# Side-chain substitutions in a nanobody against a Kp4 domain protein

The target is the killer toxin Kp4 domain-containing protein from *Emmonsia crescens*.

Target sequence: MKLSVVLPLVFALFAASENANRNCWGDGKCQQHGCQLEVLKKKIYGKKGGLFKIWKEGTELACCGDGEERLCAYTEKDMSMTDVTGALVNLLELGCRRCGQYDGLIIKA

Starting nanobody, numbered sequentially along the chain: QVQLQESGGGLVQAGGSLRLSCAASGRTSSINVIGWFRKAPGKEREFVAAIIRSSGAIYYADSVKGRFAFSRDNAKNTVYLQMNSLKPEDTAVYYCVAKASYYDRYGKRRIKLYWGQGTQVTVSS

Predicted starting complex, target first:
Amino acid sequence: MKLSVVLPLVFALFAASENANRNCWGDGKCQQHGCQLEVLKKKIYGKKGGLFKIWKEGTELACCGDGEERLCAYTEKDMSMTDVTGALVNLLELGCRRCGQYDGLIIKA
Amino acid sequence: QVQLQESGGGLVQAGGSLRLSCAASGRTSSINVIGWFRKAPGKEREFVAAIIRSSGAIYYADSVKGRFAFSRDNAKNTVYLQMNSLKPEDTAVYYCVAKASYYDRYGKRRIKLYWGQGTQVTVSS
């Protein structure tokens, strides 16, 4: 369906308005200078996991930066590697630079 | 909520063939990935082959590529591993494994691995 293909893209742009800022928000530490989501993505993509790897709810996937510059990724539900990489892609497409939340993946300071 | 039953193991001479079967039952529509691992004495369990349900993509371990063939029969909820040109180092217990998603009673998504009991494959020289 032409509408269903367009709808995911349109929905992503809609989510990138004021609601997407909610998806990229966090506490005040998220507004400060520090490790960036792109750096964290590299660490997450560097993790080894086969087709059967499961990241259980509450897993600290990776962190970058130290002290006040620290940025970490966590799971809020059970996630496969493709769930994690898919959520990261969506956060970056929404324009998140540090913190954000998408489909069970949380990036926070 | 997924049950897996392997069959088809046995004793075979080097160079021979065997066909393993894994019949899935229960909430089989929840399965995302299904495949085979094997465990030889003194070795860690290793990946053999698997299929991603959504794409149909099949992956093989390098040690079996070209010798083993993975196939499926969706009507029977069964996957097969055709093992040709068997070597003594293929001797192991072969396990069917499925990775499946479900929602728990609180509506939260969970992912679980389900394992069969295993079937012994012995390749004599």
């Amino acid at each position: 369906m032409k509408l269903s293909v367009v709808l995911p893209l349109v929905f992503a742009l809609f989510a990138a308005s004021e609601n997407a800022n909610r998806n990229c928000w966090g506490d005040g530490k998220c507004q400060q200078h520090g490790c960036q989501l792109e750096v964290l993505k590299k660490k997450i993509y560097g993790k080894k996991g086969g087709l059967f790897k499961i990241w259980k709810e509450g897993t600290e996937l990776a962190c970058c930066g130290d002290g006040e510059e620290r940025l970490c990724a966590y799971t809020e539900k059970d996630m496969s590697m493709t769930d994690v990489t898919g959520a990261l892609v969506n956060l970056l497409e929404l324009g998140c630079r540090r913190c954000g939340q998408y489909d069970g993946l949380i990036i926070k300071a | 909520q997924v049950q897996l039953q392997e069959s088809g193991g046995g004793l075979v001479q080097a160079g021979g063939s065997l066909r393993l079967s894994c019949a899935a039952s229960g909430r089989t529509s929840s399965i995302n990935v299904i495949g085979w691992f094997r465990k030889a004495p003194g070795k860690e369990r290793e990946f053999v082959a698997a299929i991603i349900r959504s794409s149909g993509a099949i992956y093989y371990a390098d040690s079996v590529k070209g010798r083993f063939a993975f196939s499926r029969d969706n009507a029977k909820n069964t996957v097969y591993l055709q093992m040709n040109s068997l070597k003594p180092e293929d001797t192991a217990v072969y396990y069917c494994v499925a990775k499946a998603s479900y929602y728990d009673r609180y509506g939260k998504r969970r992912i679980k691995l389900y394992w069969g009991q295993g079937t012994q494959v012995t390749v004599s020289s």

All structures and outcomes here are computed predictions, and no binding has been measured.

## Trial 1: Y106S

Y106S leaves predicted binding about the same. Neither tyrosine nor serine at this position in the binder's CDR3 loop keeps contact with the target, so the ring appears dispensable. The starting design remains the running best.

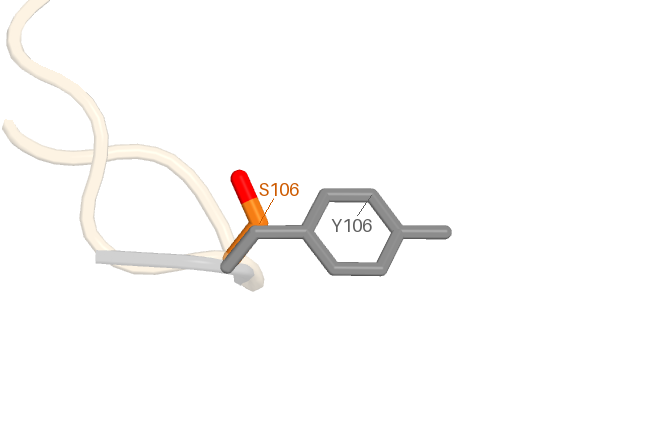
Y106S, with the old side chain gray and the new one orange; target residues, blue in other close-ups, are too distant to appear. The close-ups each come from a single predicted structure, whose polar contacts are dashed; the text counts only contacts that most of the models share.

## Trial 2: V33S + I52T

This pair is predicted to impair binding and is dropped. In CDR1, V33 rests against target L51 and F52, whereas serine reaches only F52. In CDR2, threonine retains the contact of I52 with target L51. Binder I111 also loses its backbone hydrogen bond to target K56. Smaller, more polar side chains probably cover this hydrophobic patch less well, though neither substitution is tested alone.

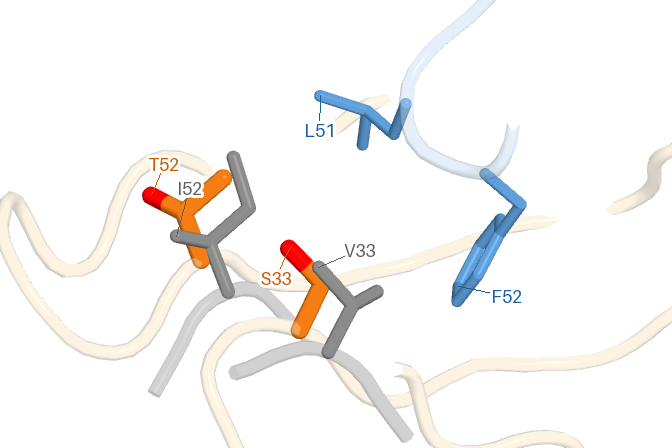
V33S + I52T beside target L51 and F52.

## Trial 3: S55D + K99D

The variant ranks far lower than the running best. CDR2 position 55 has no lasting target contact before or after. In CDR3, K99 hydrogen-bonds to the backbone of target L51 and lies against F52 and I54, all of which aspartate only grazes. Binder I52 gains contact with target T82, but I111 loses its backbone hydrogen bonds and R110 stops packing against target D78. Aspartate may be too short for position 99, although S55D could contribute.

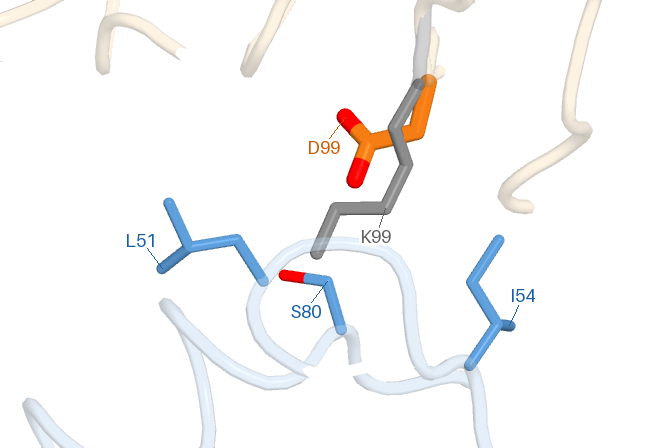
K99D near target L51, I54 and S80, with the old binder overlaid on the new pose.

## Trial 4: A98L + L113F

These CDR3 substitutions bring a large predicted loss. In the running best, A98 just brushes target F52, while L113 sits against F52 and I54. The variant cannot be placed reliably on the target, so its contacts are unknown. Crowding by the larger side chains is one possibility.

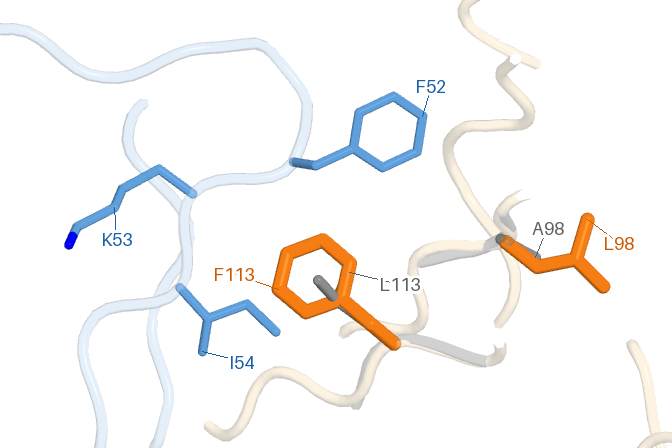
A98L + L113F overlaid on the earlier pose, with target F52, K53 and I54.

## Trial 5: K99E + R110K

Predicted binding is essentially unchanged, and the running best stands. Glutamate at 99 still touches target F52 but gives up I54 and the hydrogen bond to L51. In CDR3, R110 forms salt bridges with target E57 and D78, while lysine keeps only the link to D78. Binder I111 again loses its backbone hydrogen bonds.

In possible compensation, binder I52 reaches target T82, and binder R109 no longer lies near the like charge of target K77. In this combination, position 99 does not need a positive charge.

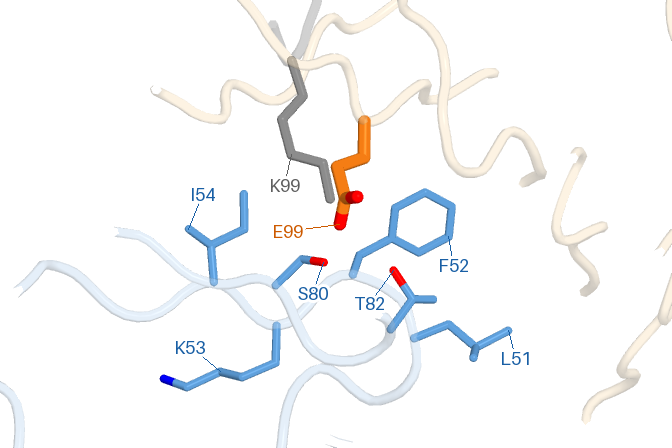
K99E among target L51, F52, I54, S80 and T82.

## Trial 6: R109Y

R109Y is predicted to improve binding and joins the running best. This CDR3 arginine forms a salt bridge with target D83 but also sits near the positive target K77. Tyrosine gives up the bridge and packs against K77. An uncharged ring can lie along a lysine's hydrocarbon stem, and trading repulsion for packing seems to outweigh the lost ion pair.

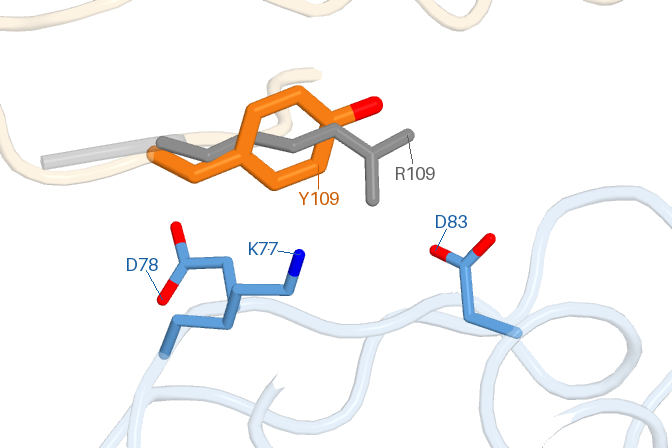
R109Y with target K77, D78 and D83.

## Trial 7: I111K

With I111K, the nanobody is predicted to bind far more weakly. In CDR3, I111 nestles among target I54, D78, M79 and S80, and its backbone hydrogen-bonds to D78. The lysine variant has no dependable binding arrangement, plausibly because burying a charge in this snug site is costly.

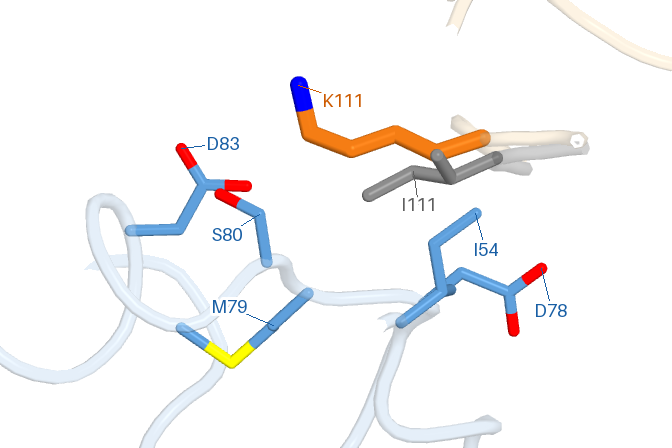
I111K beside target I54, D78, M79 and S80.

## Trial 8: V97L + I111K

The result is a large predicted loss. In the running best, CDR3 residue V97 touches target F52, and I111 fills its site beside target I54 and M79. The variant's placement is uncertain. Since I111K alone does comparable harm, the trial reveals little about V97L.

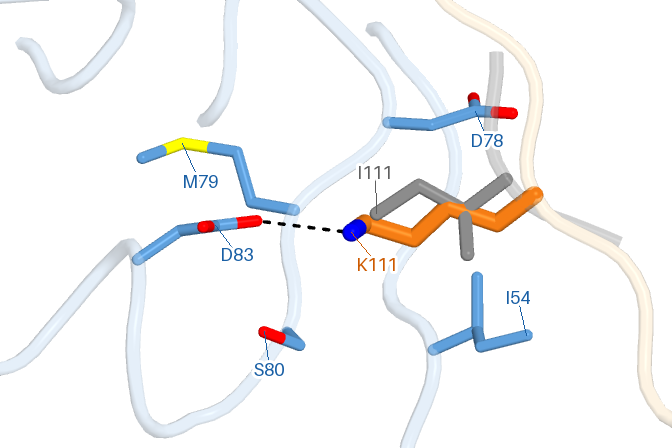
I111K from this pair, with target I54, D78, M79 and S80.

## Trial 9: S29D + K112E

This pair ranks higher and is carried forward with R109Y. CDR1 position 29 makes no persistent target contact in either form. In CDR3, K112 only skims target I54, whereas glutamate forms a salt bridge with target K56, despite lying near the negative D78. The new ion pair is the likelier explanation, but its effect is not separated from that of S29D.

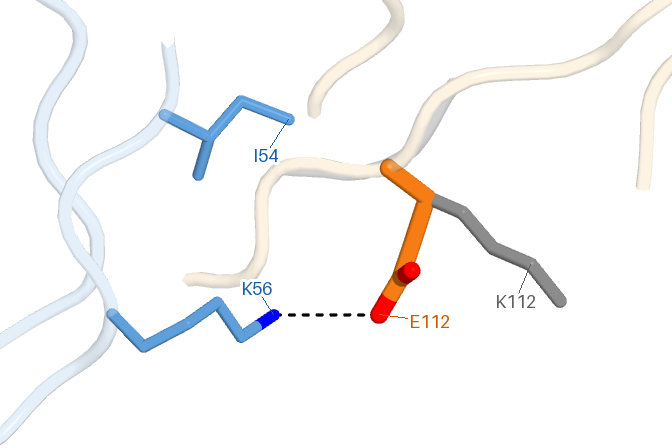
K112E next to target I54 and K56.

## Trial 10: A50F + A98I

Together these are predicted to impair binding severely. In CDR2, A50 lies against target F52, which binder A98 touches only lightly. No reliable complex emerges for the variant. The alanines may occupy spaces too tight for such large replacements.

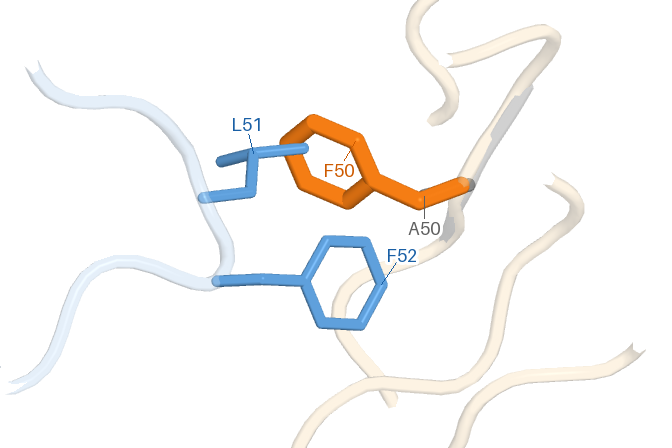
A50F overlaid on the earlier pose, beside target L51 and F52.

## Trial 11: Y106S

On the updated running best, Y106S again makes no appreciable predicted difference and is not kept. As before, neither side chain engages the target consistently.

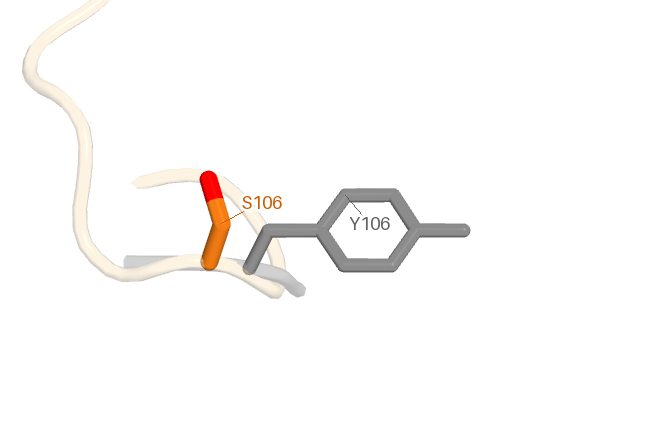
Y106S, with no target residue near enough to draw.

## Trial 12: A50D

A50D ranks far lower. Alanine's methyl group meets the ring of target F52, and with aspartate there the binder finds no trustworthy placement. This lone substitution shows that position 50 is sensitive, probably because a carboxylate would have to shed water beside a nonpolar ring.

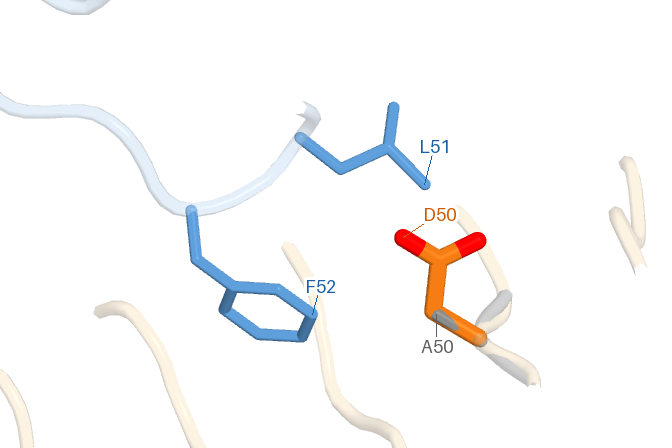
A50D overlaid on the earlier pose, near target L51 and F52.

## Trial 13: Y109R + R110N

A large predicted loss follows. Arginine at 109 still packs against target K77 and regains the salt bridge to D83, but brings back the repulsion with K77. Asparagine at 110 forfeits the salt bridges to target E57 and D78, and binder E112 loses its bridge to target K56. Trial 6 suggests that the reversion explains part of the loss, with the broken ion pairs probably adding to it.

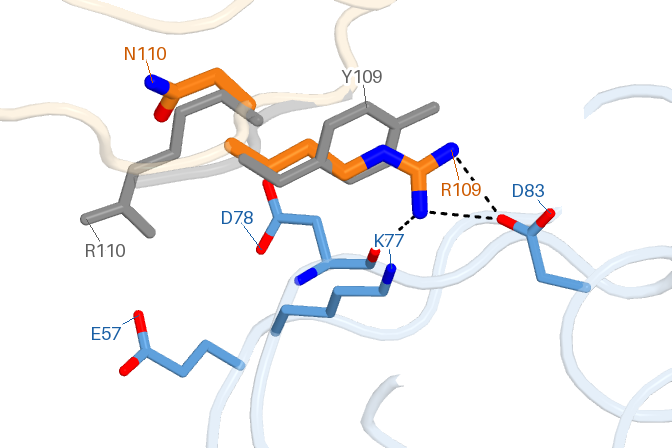
Y109R + R110N with target E57, K77, D78 and D83.

## Trial 14: I111T

The I111T variant is predicted to bind more weakly. Threonine preserves the backbone hydrogen bonds to target K56 and D78 and the contact with I54, but no longer packs against D78, M79 or S80. Binder R110 also loses its salt bridge to target D78. Isoleucine's nonpolar bulk thus appears to matter beyond the backbone pairing.

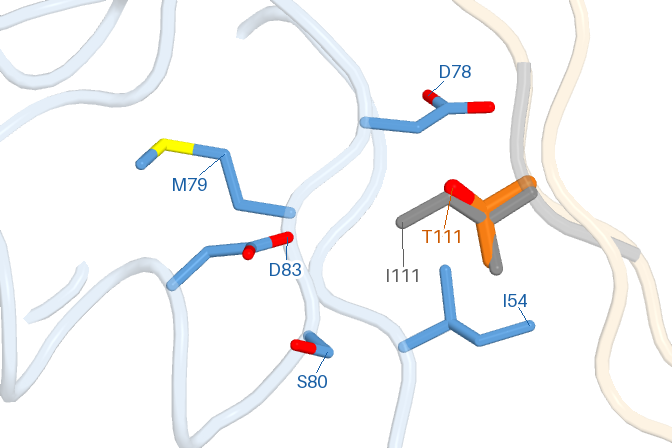
I111T among target I54, D78, M79 and S80.

## Trial 15: K99R + Y102F

The pair gives a predicted gain, and both substitutions enter the running best. Arginine keeps lysine's hydrogen bond to the target L51 backbone and its contacts with F52 and I54, and extends to S80. CDR3 position 102 has no stable target contact either way, while binder framework residue F47 loses touch with target L51. Arginine's longer reach is a plausible cause, though Y102F cannot be excluded.

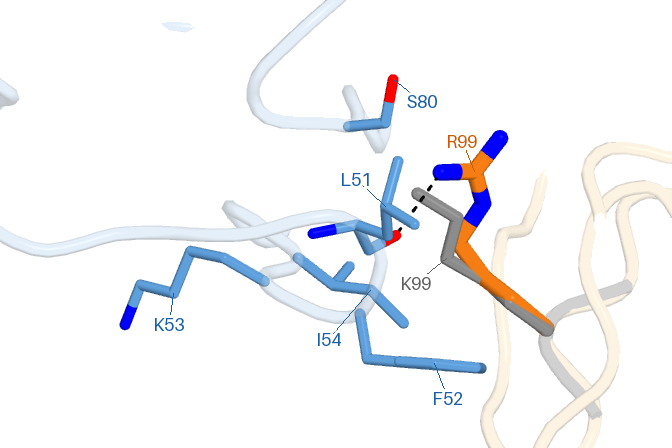
K99R beside target L51, F52, I54 and S80.

## Trial 16: A50L + L113N

This variant ranks lower. Leucine at 50 touches target L51 as well as F52, and asparagine at 113 keeps its contacts with target F52 and I54 while adding a hydrogen bond to the F52 backbone. However, binder V33 and Y59 lose target L51, and binder F47 loses target F52. The leucine may gain its contact by displacing its neighbors.

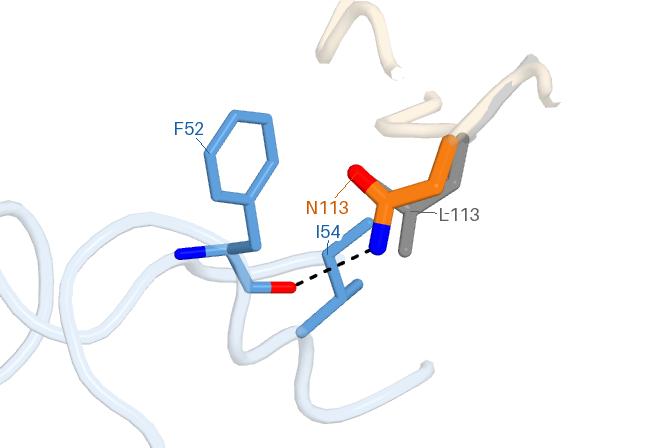
L113N with target F52 and I54.

## Trial 17: A50F + Y109F

These substitutions are predicted to impair binding greatly. Phenylalanine at 109 meets target K77 as tyrosine does. At 50, it adds target L51 to alanine's contact with F52, but binder F47, Y59 and R99 lose target F52, L51 and S80, respectively. The resemblance to trial 16 points to excess bulk at 50, although the missing hydroxyl at 109 may also matter.

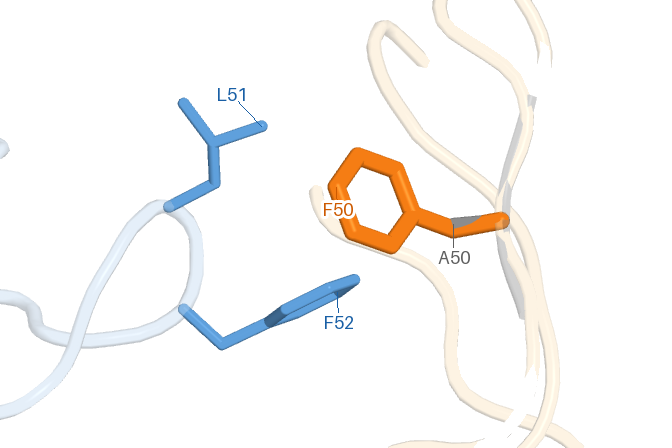
A50F near target L51 and F52, with the old binder overlaid on the new pose.

## Trial 18: V97T + R99L

The variant is predicted to bind much more weakly and is set aside. In the running best, V97 and R99 both contact target F52, and R99 hydrogen-bonds to the target L51 backbone. Threonine adds polarity and leucine lacks arginine's reach, but with no reliable model of the complex, contacts cannot settle the cause.

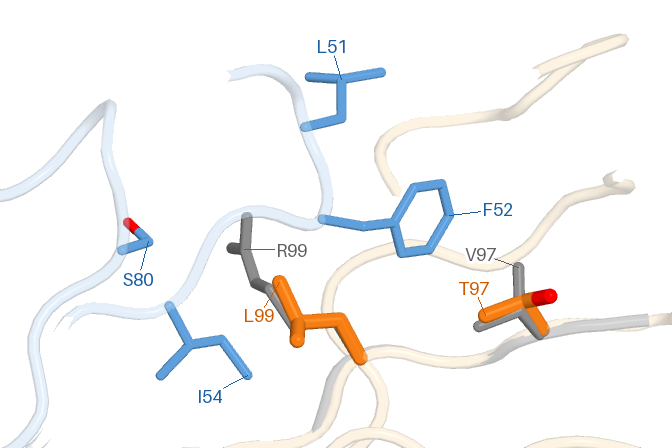
V97T + R99L overlaid on the earlier pose, with target L51, F52, I54 and S80.

## The final design: S29D + K99R + Y102F + R109Y + K112E

The best design overall comes from trial 15. It ranks far higher than the start, and its interface is predicted with confidence.

Final sequence: QVQLQESGGGLVQAGGSLRLSCAASGRTDSINVIGWFRKAPGKEREFVAAIIRSSGAIYYADSVKGRFAFSRDNAKNTVYLQMNSLKPEDTAVYYCVARASFYDRYGKYRIELYWGQGTQVTVSS

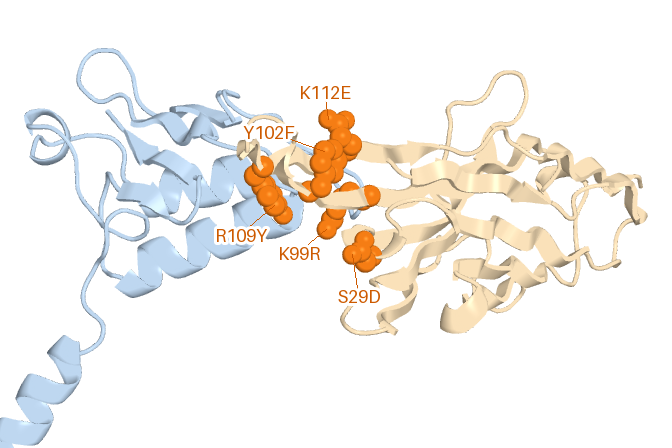
The final complex, with the target pale blue, the binder pale orange and the side chains that differ from the start as orange spheres.

## What the target wants from a binder

The predictions favor a close-fitting hydrophobic cradle for target L51, F52 and I54, built from binder V33, F37, F47, A50, I52, Y59, V97 and L113. Position 50 does best small and nonpolar, and 111 does best as isoleucine, combining packing with backbone hydrogen bonds. Position 99 seems to suit a long side chain with a polar tip, arginine in the best design.

Around this core, the favored residues complement the target's charges: binder K108 and R110 face target E57, R110 also meets target D78, binder E112 pairs with target K56, and the uncharged ring of binder Y109 lies against target K77.

The predictions disfavor aspartate at 50, lysine or threonine at 111, and arginine at 109. Paired substitutions also argue, less directly, against bulk at 50 or 98, small polar residues at 33 and 52, aspartate or leucine at 99, and removing the positive charge at 110.